Editing a minibinder against a heavy-metal-associated domain

The starting design is a 90-residue minibinder that lays its second strand along a strand of the target, pairing backbone to backbone, with its first helix alongside. The target is a heavy-metal-associated domain-containing protein from the Terrabacteria group, possibly just one domain of it. All structures and outcomes here are computed, and none has been checked by experiment.

Target sequence: MTLSTTEHATLHAPDISCGHCVSTVQDAVGKLDGVSQVHASAETKFVDVDFDPTATSVESISRTLADAGYPVQS

Starting binder: MMILSAPLKYEDKVRKIMKRLEKKLEKRGIEAYLRIEALIAGEHSRVDLIITYEDGKEGFKRIEKILEEVLEELGLYKELPYSIEEAPPN

Folding the sequences together gives this model.
């Protein structure tokens, strides 16, 4: 096998400030079809996502974050 | 492993490189693992094509030669601002 079915994105969302924010972000992104792991940090303001690129995309993940109130610095 | 890095705005081109490389590796029966990793962080945004291969330095040289073929075929050899790094497997 020469091609991964899982990709990784690290996204900077500077408005993540607290544990509640982290839970909100992780819940929202985690509900996306194709997301297998999500981790958000209030300390670093980064969101780390493992996802299936045939089911979702960085664009969809970014839109989900923005809709939840935590737009990605792109 | 081998990491090809470019500014995120070239993601479509890096993905074309990955797809063409995958086809060449498959046709030649070469075992390798290809993955895209993206960083979205303002001016620091980048896309990485990560290539994990066998046979150490010999594997690196083999992959490097095929990647050069891909870059030339796609017209990206001097048009894409990329870097290539050899790194230990994770």
């Amino acid at each position: 096998m020469t091609l991964s079915t899982t990709e990784h994105a690290t996204l900077h969302a500077p408005d993540i400030s607290c544990g509640h924010c982290v839970s909100t972000v992780q819940d929202a992104v985690g509900k996306l079809d194709g997301v297998s792991q999500v981790h958000a940090s209030a300390e670093t303001k980064f969101v780390d996502v493992d996802f299936d690129p045939t089911a979702t995309s960085v664009e969809s993940i970014s839109r989900t974050l923005a809709d939840a109130g935590y737009p990605v610095q792109s | 492993m081998m990491i090809l890095s470019a500014p995120l705005k070239y993601e479509d081109k890096v993905r074309k490189i990955m797809k063409r490389l995958e086809k060449k590796l498959e046709k030649r029966g070469i075992e390798a693992y290809l993955r895209i990793e993206a960083l979205i962080a303002g001016e620091h945004s980048r896309v990485d094509l990560i290539i994990t291969y066998e046979d150490g330095k010999e594997g690196f040289k083999r992959i490097e030669k095929i990647l050069e073929e891909v870059l030339e075929e796609l017209g990206l050899y001097k048009e894409l601002p990329y870097s290539i790094e050899e790194a230990p497997p994770n």

The pairing runs from binder Leu34, beside target Thr2 and Ser4, through binder Ile36 and Ala38 to Ile40, whose side chain rests among target Leu11, Val58, Val72 and Ser74. In the following loop, binder Gly42 shares a backbone hydrogen bond with target Gln73. From the binder's helix, Arg15 forms a salt bridge with target Glu7, while Met18 and Glu22 lie against the target's N-terminal tail. Each step edits the best design so far, which I call the template.

Step 1 combines E31D and Y33W, and predicted binding is essentially unchanged. Binder Glu31 only grazes target Met1, and the shorter Asp has no lasting contact. Trp33 still lies against target Ser4 but lacks the hydrogen bond that Tyr33 makes to it, which suggests that this bond is dispensable. The starting design remains the template.

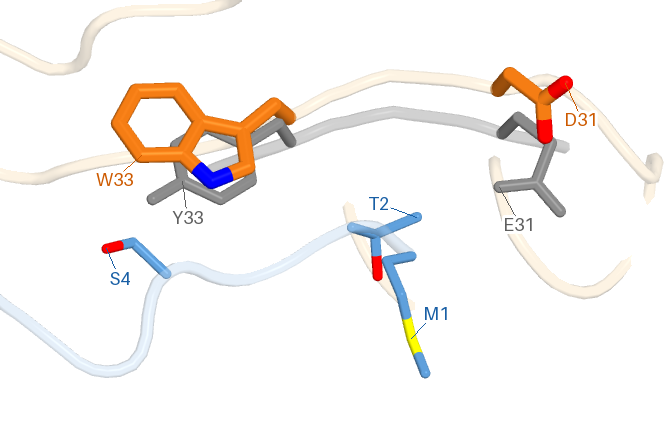
Y33W and E31D near target Met1, Thr2 and Ser4, with old side chains in gray, new ones in orange and target residues in blue. Only one of the repeated predictions is pictured each time, with dashes for its possible hydrogen bonds; the discussion ignores those that don't recur across predictions.

Step 2, L39H, ranks worse. Binder Leu39 sits on the pairing strand against target Thr10. His keeps that contact and also reaches target Phe46, so touching more of the target is no guarantee of a gain. A polar ring may suit this spot less well than an aliphatic side chain.

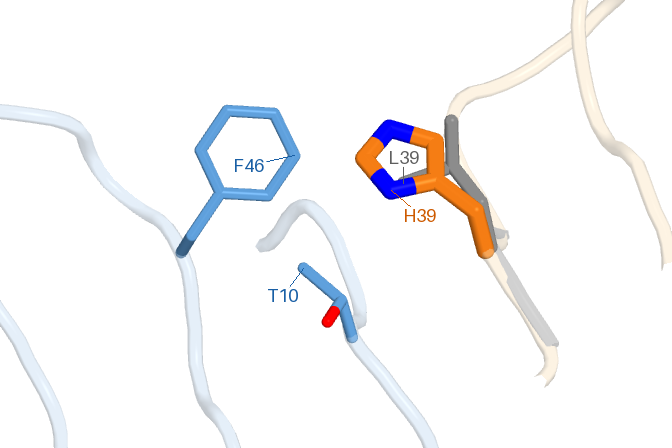
L39H beside target Thr10 and Phe46.

Step 3 pairs A32E with L39F and is strongly disfavored by the calculation. In the template, binder Ala32 brushes target Met1 and Thr2 from the loop before the strand, and Leu39 meets target Thr10. The variant cannot be placed reliably, so there are no new contacts to read. The added charge, the bulkier ring or both could be responsible.

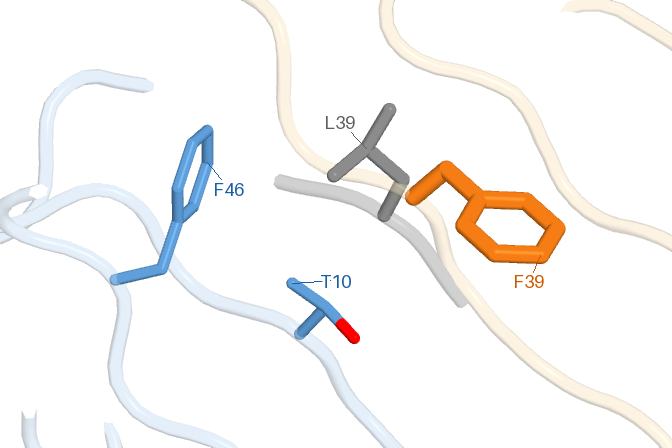
L39F near target Thr10 and Phe46, with the variant laid onto the template's pose.

Step 4, R15Y with G42L, is predicted to bind far worse. One edit removes the charge that pairs with target Glu7, and the other puts a large side chain where the binder's loop meets target Gln73. No dependable binding arrangement emerges, and this pair alone cannot separate the two effects.

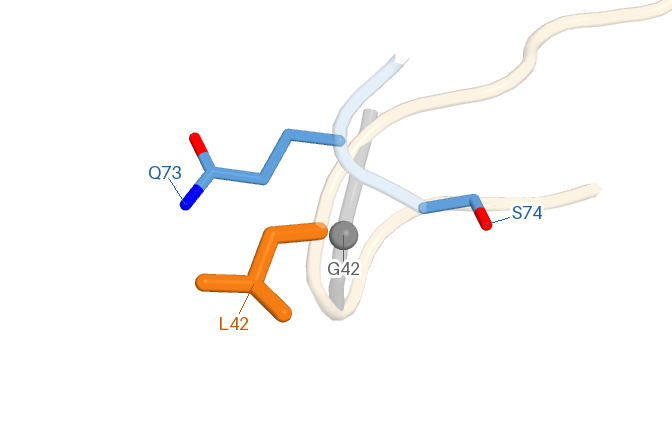
G42L next to target Gln73 and Ser74.

Step 5 makes G42L by itself, and it ranks far worse. The backbone bond from binder Gly42 to target Gln73 gives way to an uncertain placement of the whole binder, so this edit is enough to account for the previous result. Glycine fits tight spaces and adopts backbone angles that are costly for other residues, and either property might matter here.

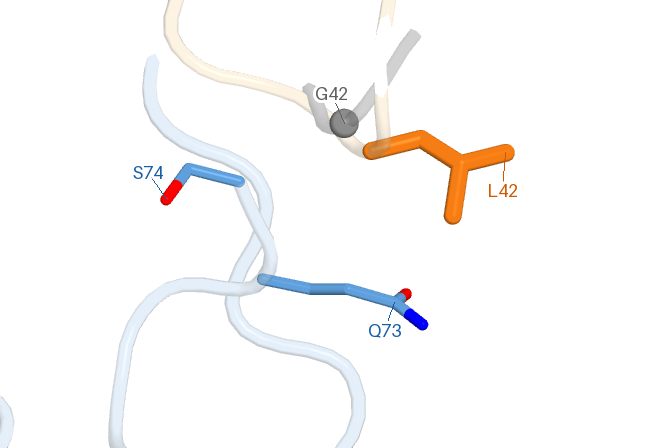
G42L as a single edit, with target Gln73 and Ser74.

In step 6, E22H leaves predicted binding about where it was. Binder Glu22 hydrogen-bonds to target Thr2 and touches both Thr2 and Leu3, whereas His retains only Leu3. Binder Leu34 also stops packing against Thr2, while binder Ala41 gains a backbone bond to target Gln73. These changes may offset one another, and the template stays.

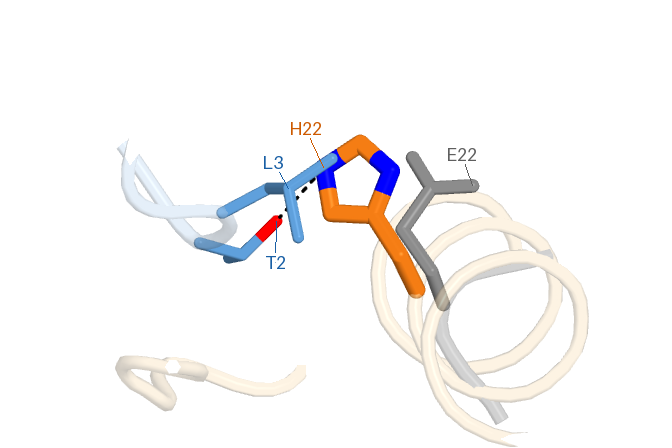
E22H alongside target Thr2 and Leu3.

With G42Q in step 7, predicted binding is greatly reduced. As with Leu, replacing the glycine that bonds to target Gln73 leaves no trustworthy model of the complex. Gln is polar, so the trouble is unlikely to be hydrophobicity alone.

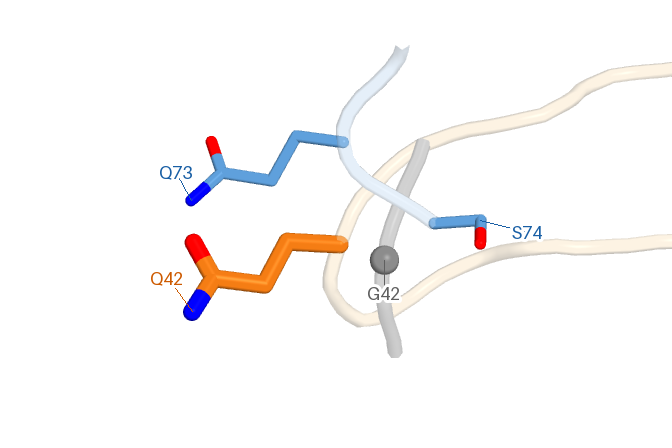
G42Q with target Gln73 and Ser74.

Step 8, L34K plus I36L, ranks about level with the template and is not kept. Binder Leu36 does what Ile does, lying against target Glu7 and pairing with the backbone of His8. Lys34, however, gives up the leucine's backbone bonds to target Thr2 and Ser4 and its packing on Thr2 and Leu3. Binder Met18 and Glu22 lose tail contacts too. That so much can go at no clear cost suggests that this grip on the tail contributes only modestly.

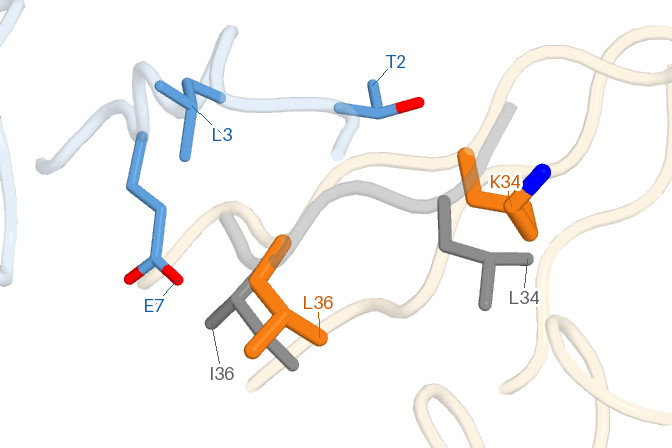
I36L and L34K near target Thr2, Leu3 and Glu7.

Step 9 tries G42S, which is predicted to bind worse. Ser preserves the backbone bond to target Gln73, so the contacts do not explain the loss. The penalty is milder than for Leu or Gln, as one would expect if the loop has little room for a side chain.

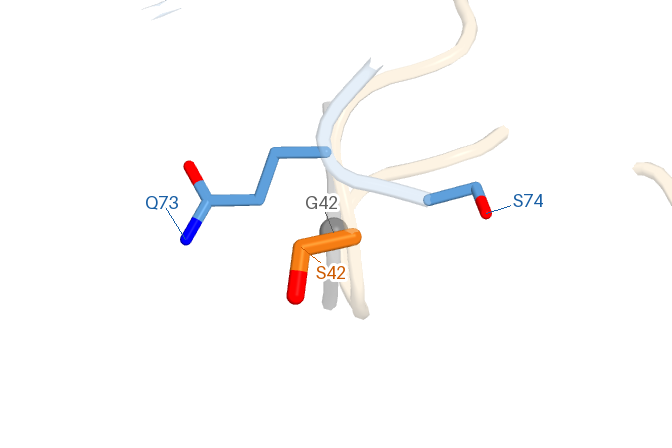
G42S beside target Gln73 and Ser74.

Step 10 brings R15D and A41V, and the calculation heavily disfavors them. The template's Arg15 pairs with target Glu7, and its Ala41 lightly touches target His12, Phe46 and Gln73. The variant has no reliable placement. Asp could repel Glu7 and the branched Val could crowd the loop, but neither idea is tested separately.

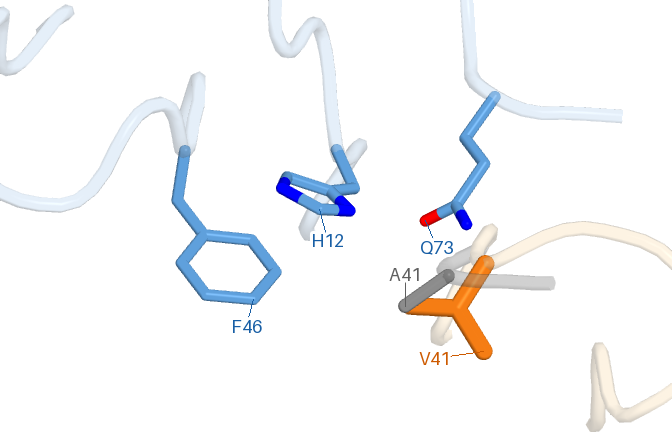
A41V among target His12, Phe46 and Gln73.

Step 11, A32Q with G42N, ranks far worse. The edits flank the pairing strand, one near target Met1 and Thr2 and the other at target Gln73, and the resulting complex is too uncertain to interpret. The other replacements of binder Gly42 make Asn a likely cause, though Gln32 may contribute.

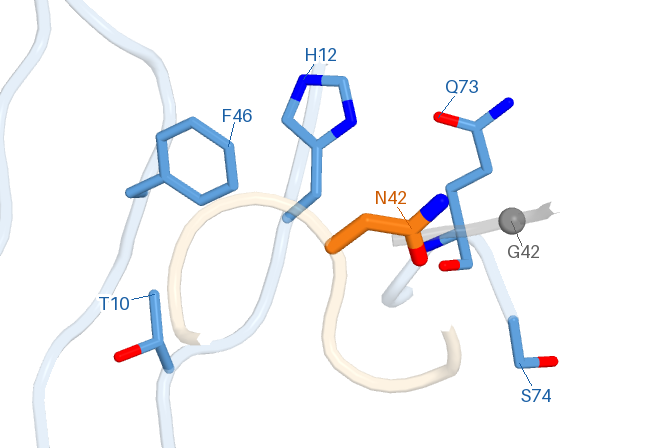
G42N, with the variant overlaid on the template's pose, near target Thr10, His12, Phe46, Gln73 and Ser74.

Step 12 is R35K, and predicted binding is improved. Binder Arg35 lies against target Ser4; Lys keeps that contact and adds target Glu7, plausibly bringing its positive charge nearer the acid. The tail contacts shift as well: binder Glu22, Leu25 and Glu26 now meet target Met1, while target Thr2 loses its hydrogen bond to Glu22 and its packing with Glu22 and Leu34. The gain could come from either region. The R35K design becomes the template.

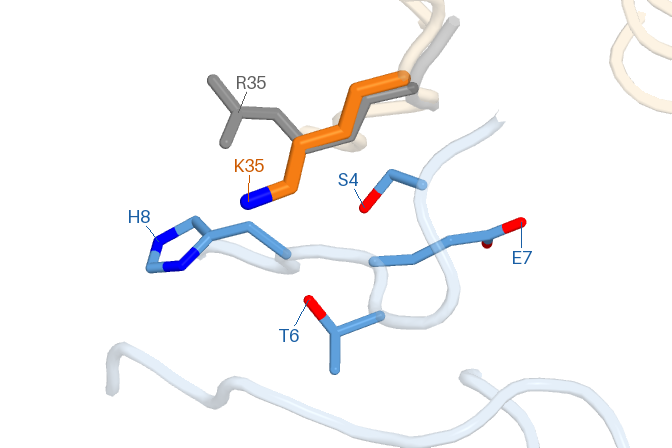
R35K with target Ser4, Thr6, Glu7 and His8.

Step 13, E22Y, makes no real difference to the ranking. Tyr keeps target Leu3 and trades Met1 for Thr5. Around it, binder Met18 switches from Leu3 to Thr5, Leu25 switches from Met1 to Leu3, and Glu31 packs against Met1 as Glu26 lets go. The tail seems able to settle in several comparable ways. The template keeps Glu22.

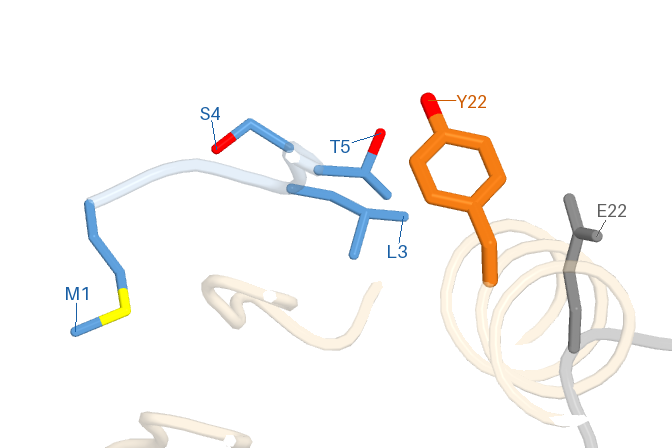
E22Y near target Met1, Leu3, Ser4 and Thr5.

In step 14, E31L and A32G sharply reduce predicted binding. In the current template, binder Glu31 hydrogen-bonds to the backbone of target Met1, and Ala32 pairs with the backbone of target Thr2. With both replaced, the binder's position becomes uncertain. Leu cannot make the side-chain bond, and Gly may loosen the entry to the strand. Since other tail contacts are lost cheaply, an effect on the binder's own loop is plausible, but neither edit is isolated.

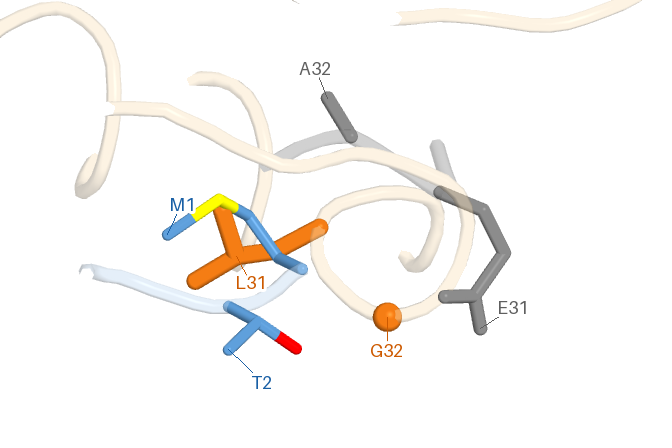
A32G and E31L by target Met1 and Thr2, with the variant superimposed on the template's pose.

Step 15 makes R15Y alone, and the calculation disfavors it. The salt bridge to target Glu7 is replaced by contact between the ring and target Pro53. Binder Ala38 picks up target Ala9, but binder Glu22 and Leu34 leave target Met1, and Tyr33 loses its hydrogen bond to target Ser4. The simplest reading is that the new packing does not repay the lost charge pair.

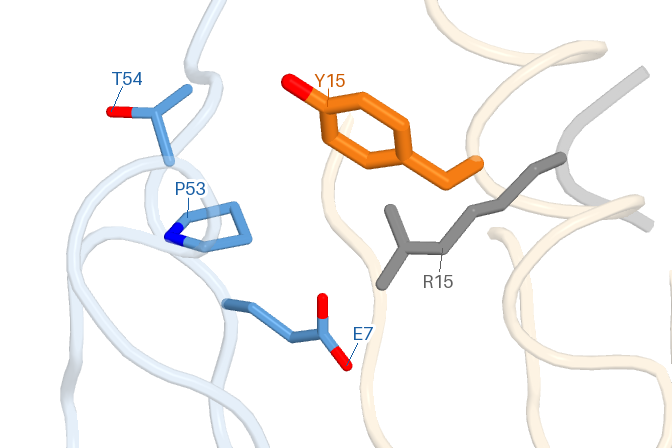
R15Y with target Glu7, Pro53 and Thr54.

Step 16, E22A, ranks better. Where binder Glu22 touches target Met1 and Leu3, Ala touches Thr2 and Leu3. Binder Glu26 loses its packing against Met1, and Glu31 its hydrogen bond there, so the contacts offer no obvious explanation. Ala is a good helix former, and a small nonpolar group may sit more easily beside Leu3. Removing the charge seems insufficient, because the larger His and Tyr bring no gain. E22A joins R35K in the template.

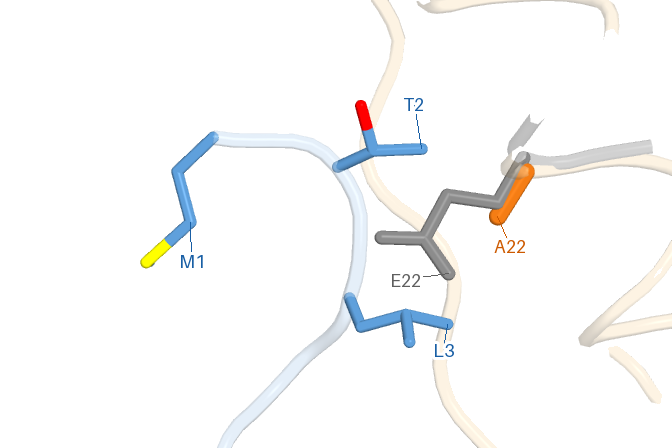
E22A beside target Met1, Thr2 and Leu3.

Step 17 combines A38L and A41D, and the pair is favored by the calculation. Binder Leu38 keeps the backbone bonds to target His8 and Thr10 and adds side-chain packing against Ala9. Binder Ala41, which in this template has a backbone bond to target Gln73, becomes an Asp that instead hydrogen-bonds to target His12 and lies against His12 and Phe46. A close approach of like charges, binder Glu11 and target Glu7, also disappears. More nonpolar cover on the strand, a polar partner for the histidine and less repulsion could each help, so neither edit can take sole credit. Both go into the template.

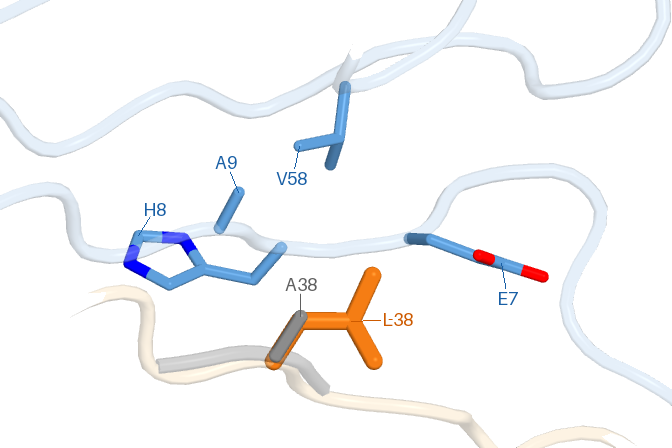
A38L among target Glu7, His8, Ala9 and Val58.

Step 18, E31V with K35H, is predicted to bind worse. Val31 loses the glutamate's glancing contact with target Met1. His35 keeps target Ser4 but no longer reaches Glu7, and binder Glu37 comes away from target His8. A shorter, mostly neutral histidine is probably a poorer neighbor for Glu7 than lysine, which agrees with step 12, although E31V may share the blame.

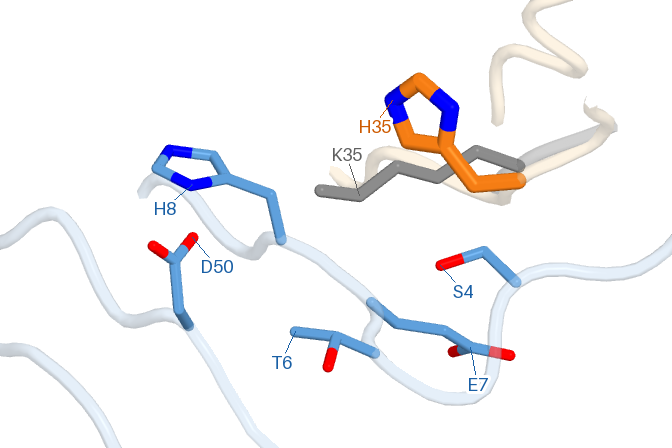
K35H near target Ser4, Thr6, Glu7, His8 and Asp50.

Step 19 is E58R, and predicted binding is about the same. This position is on the binder's second helix, where neither Glu nor Arg makes sustained contact with the target, which probably explains why reversing the charge matters so little. The edit is not carried forward.

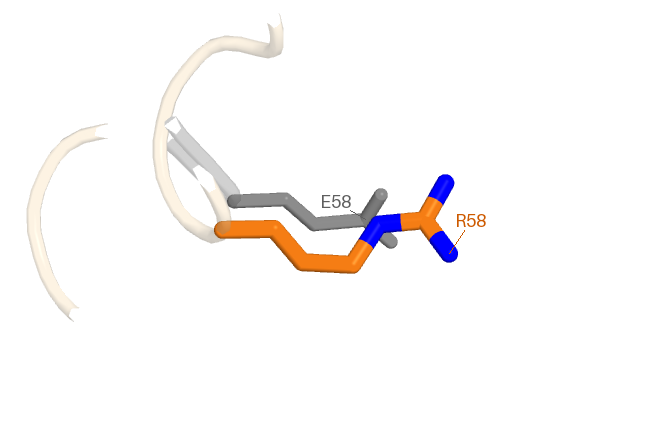
E58R, with no target residue close enough to draw.

The best design overall is the template from step 17, carrying E22A, R35K, A38L and A41D. It ranks far better than the start, and its interface is predicted with confidence.

Final binder: MMILSAPLKYEDKVRKIMKRLAKKLEKRGIEAYLKIELLIDGEHSRVDLIITYEDGKEGFKRIEKILEEVLEELGLYKELPYSIEEAPPN

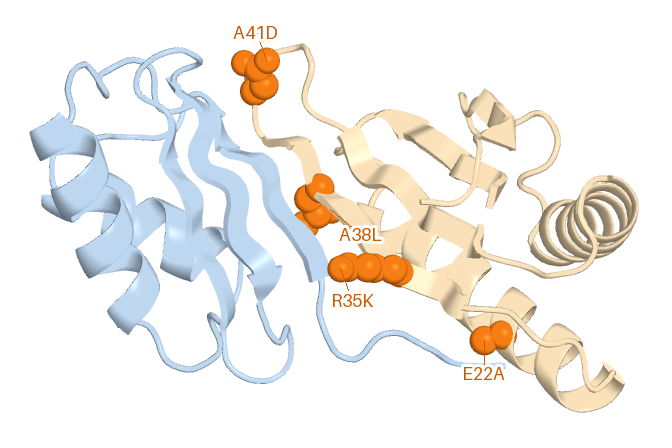
The whole final complex, with the target in pale blue, the binder in pale orange and the side chains that differ from the start as orange spheres.

For this target, the predictions favor a binder strand that pairs with the backbone of target His8, Thr10 and His12 through binder positions 36, 38 and 40. Aliphatic side chains suit that stretch: Ile or Leu at 36, Leu at 38 over target Ala9, and Leu at 39 against target Thr10. Binder Ile40 sits in a largely nonpolar patch, though no step tests it. In the loop beyond, the preferred design has Asp41 facing target His12, supported only in combination with Leu38, and Gly42 against target Gln73. Around target Glu7, the calculation favors positive charge from binder Arg15 and Lys35. The target's tail appears more accommodating, with a small Ala at binder position 22 faring best of the residues tried.

The clearest thing to avoid is a side chain at binder position 42, where even Ser reduces predicted binding. The predictions also argue against giving up Arg15 or putting a ring at position 39. Binder Ala32 is safest left alone, since every variant that changes it ranks far worse, although each of those also carries another edit.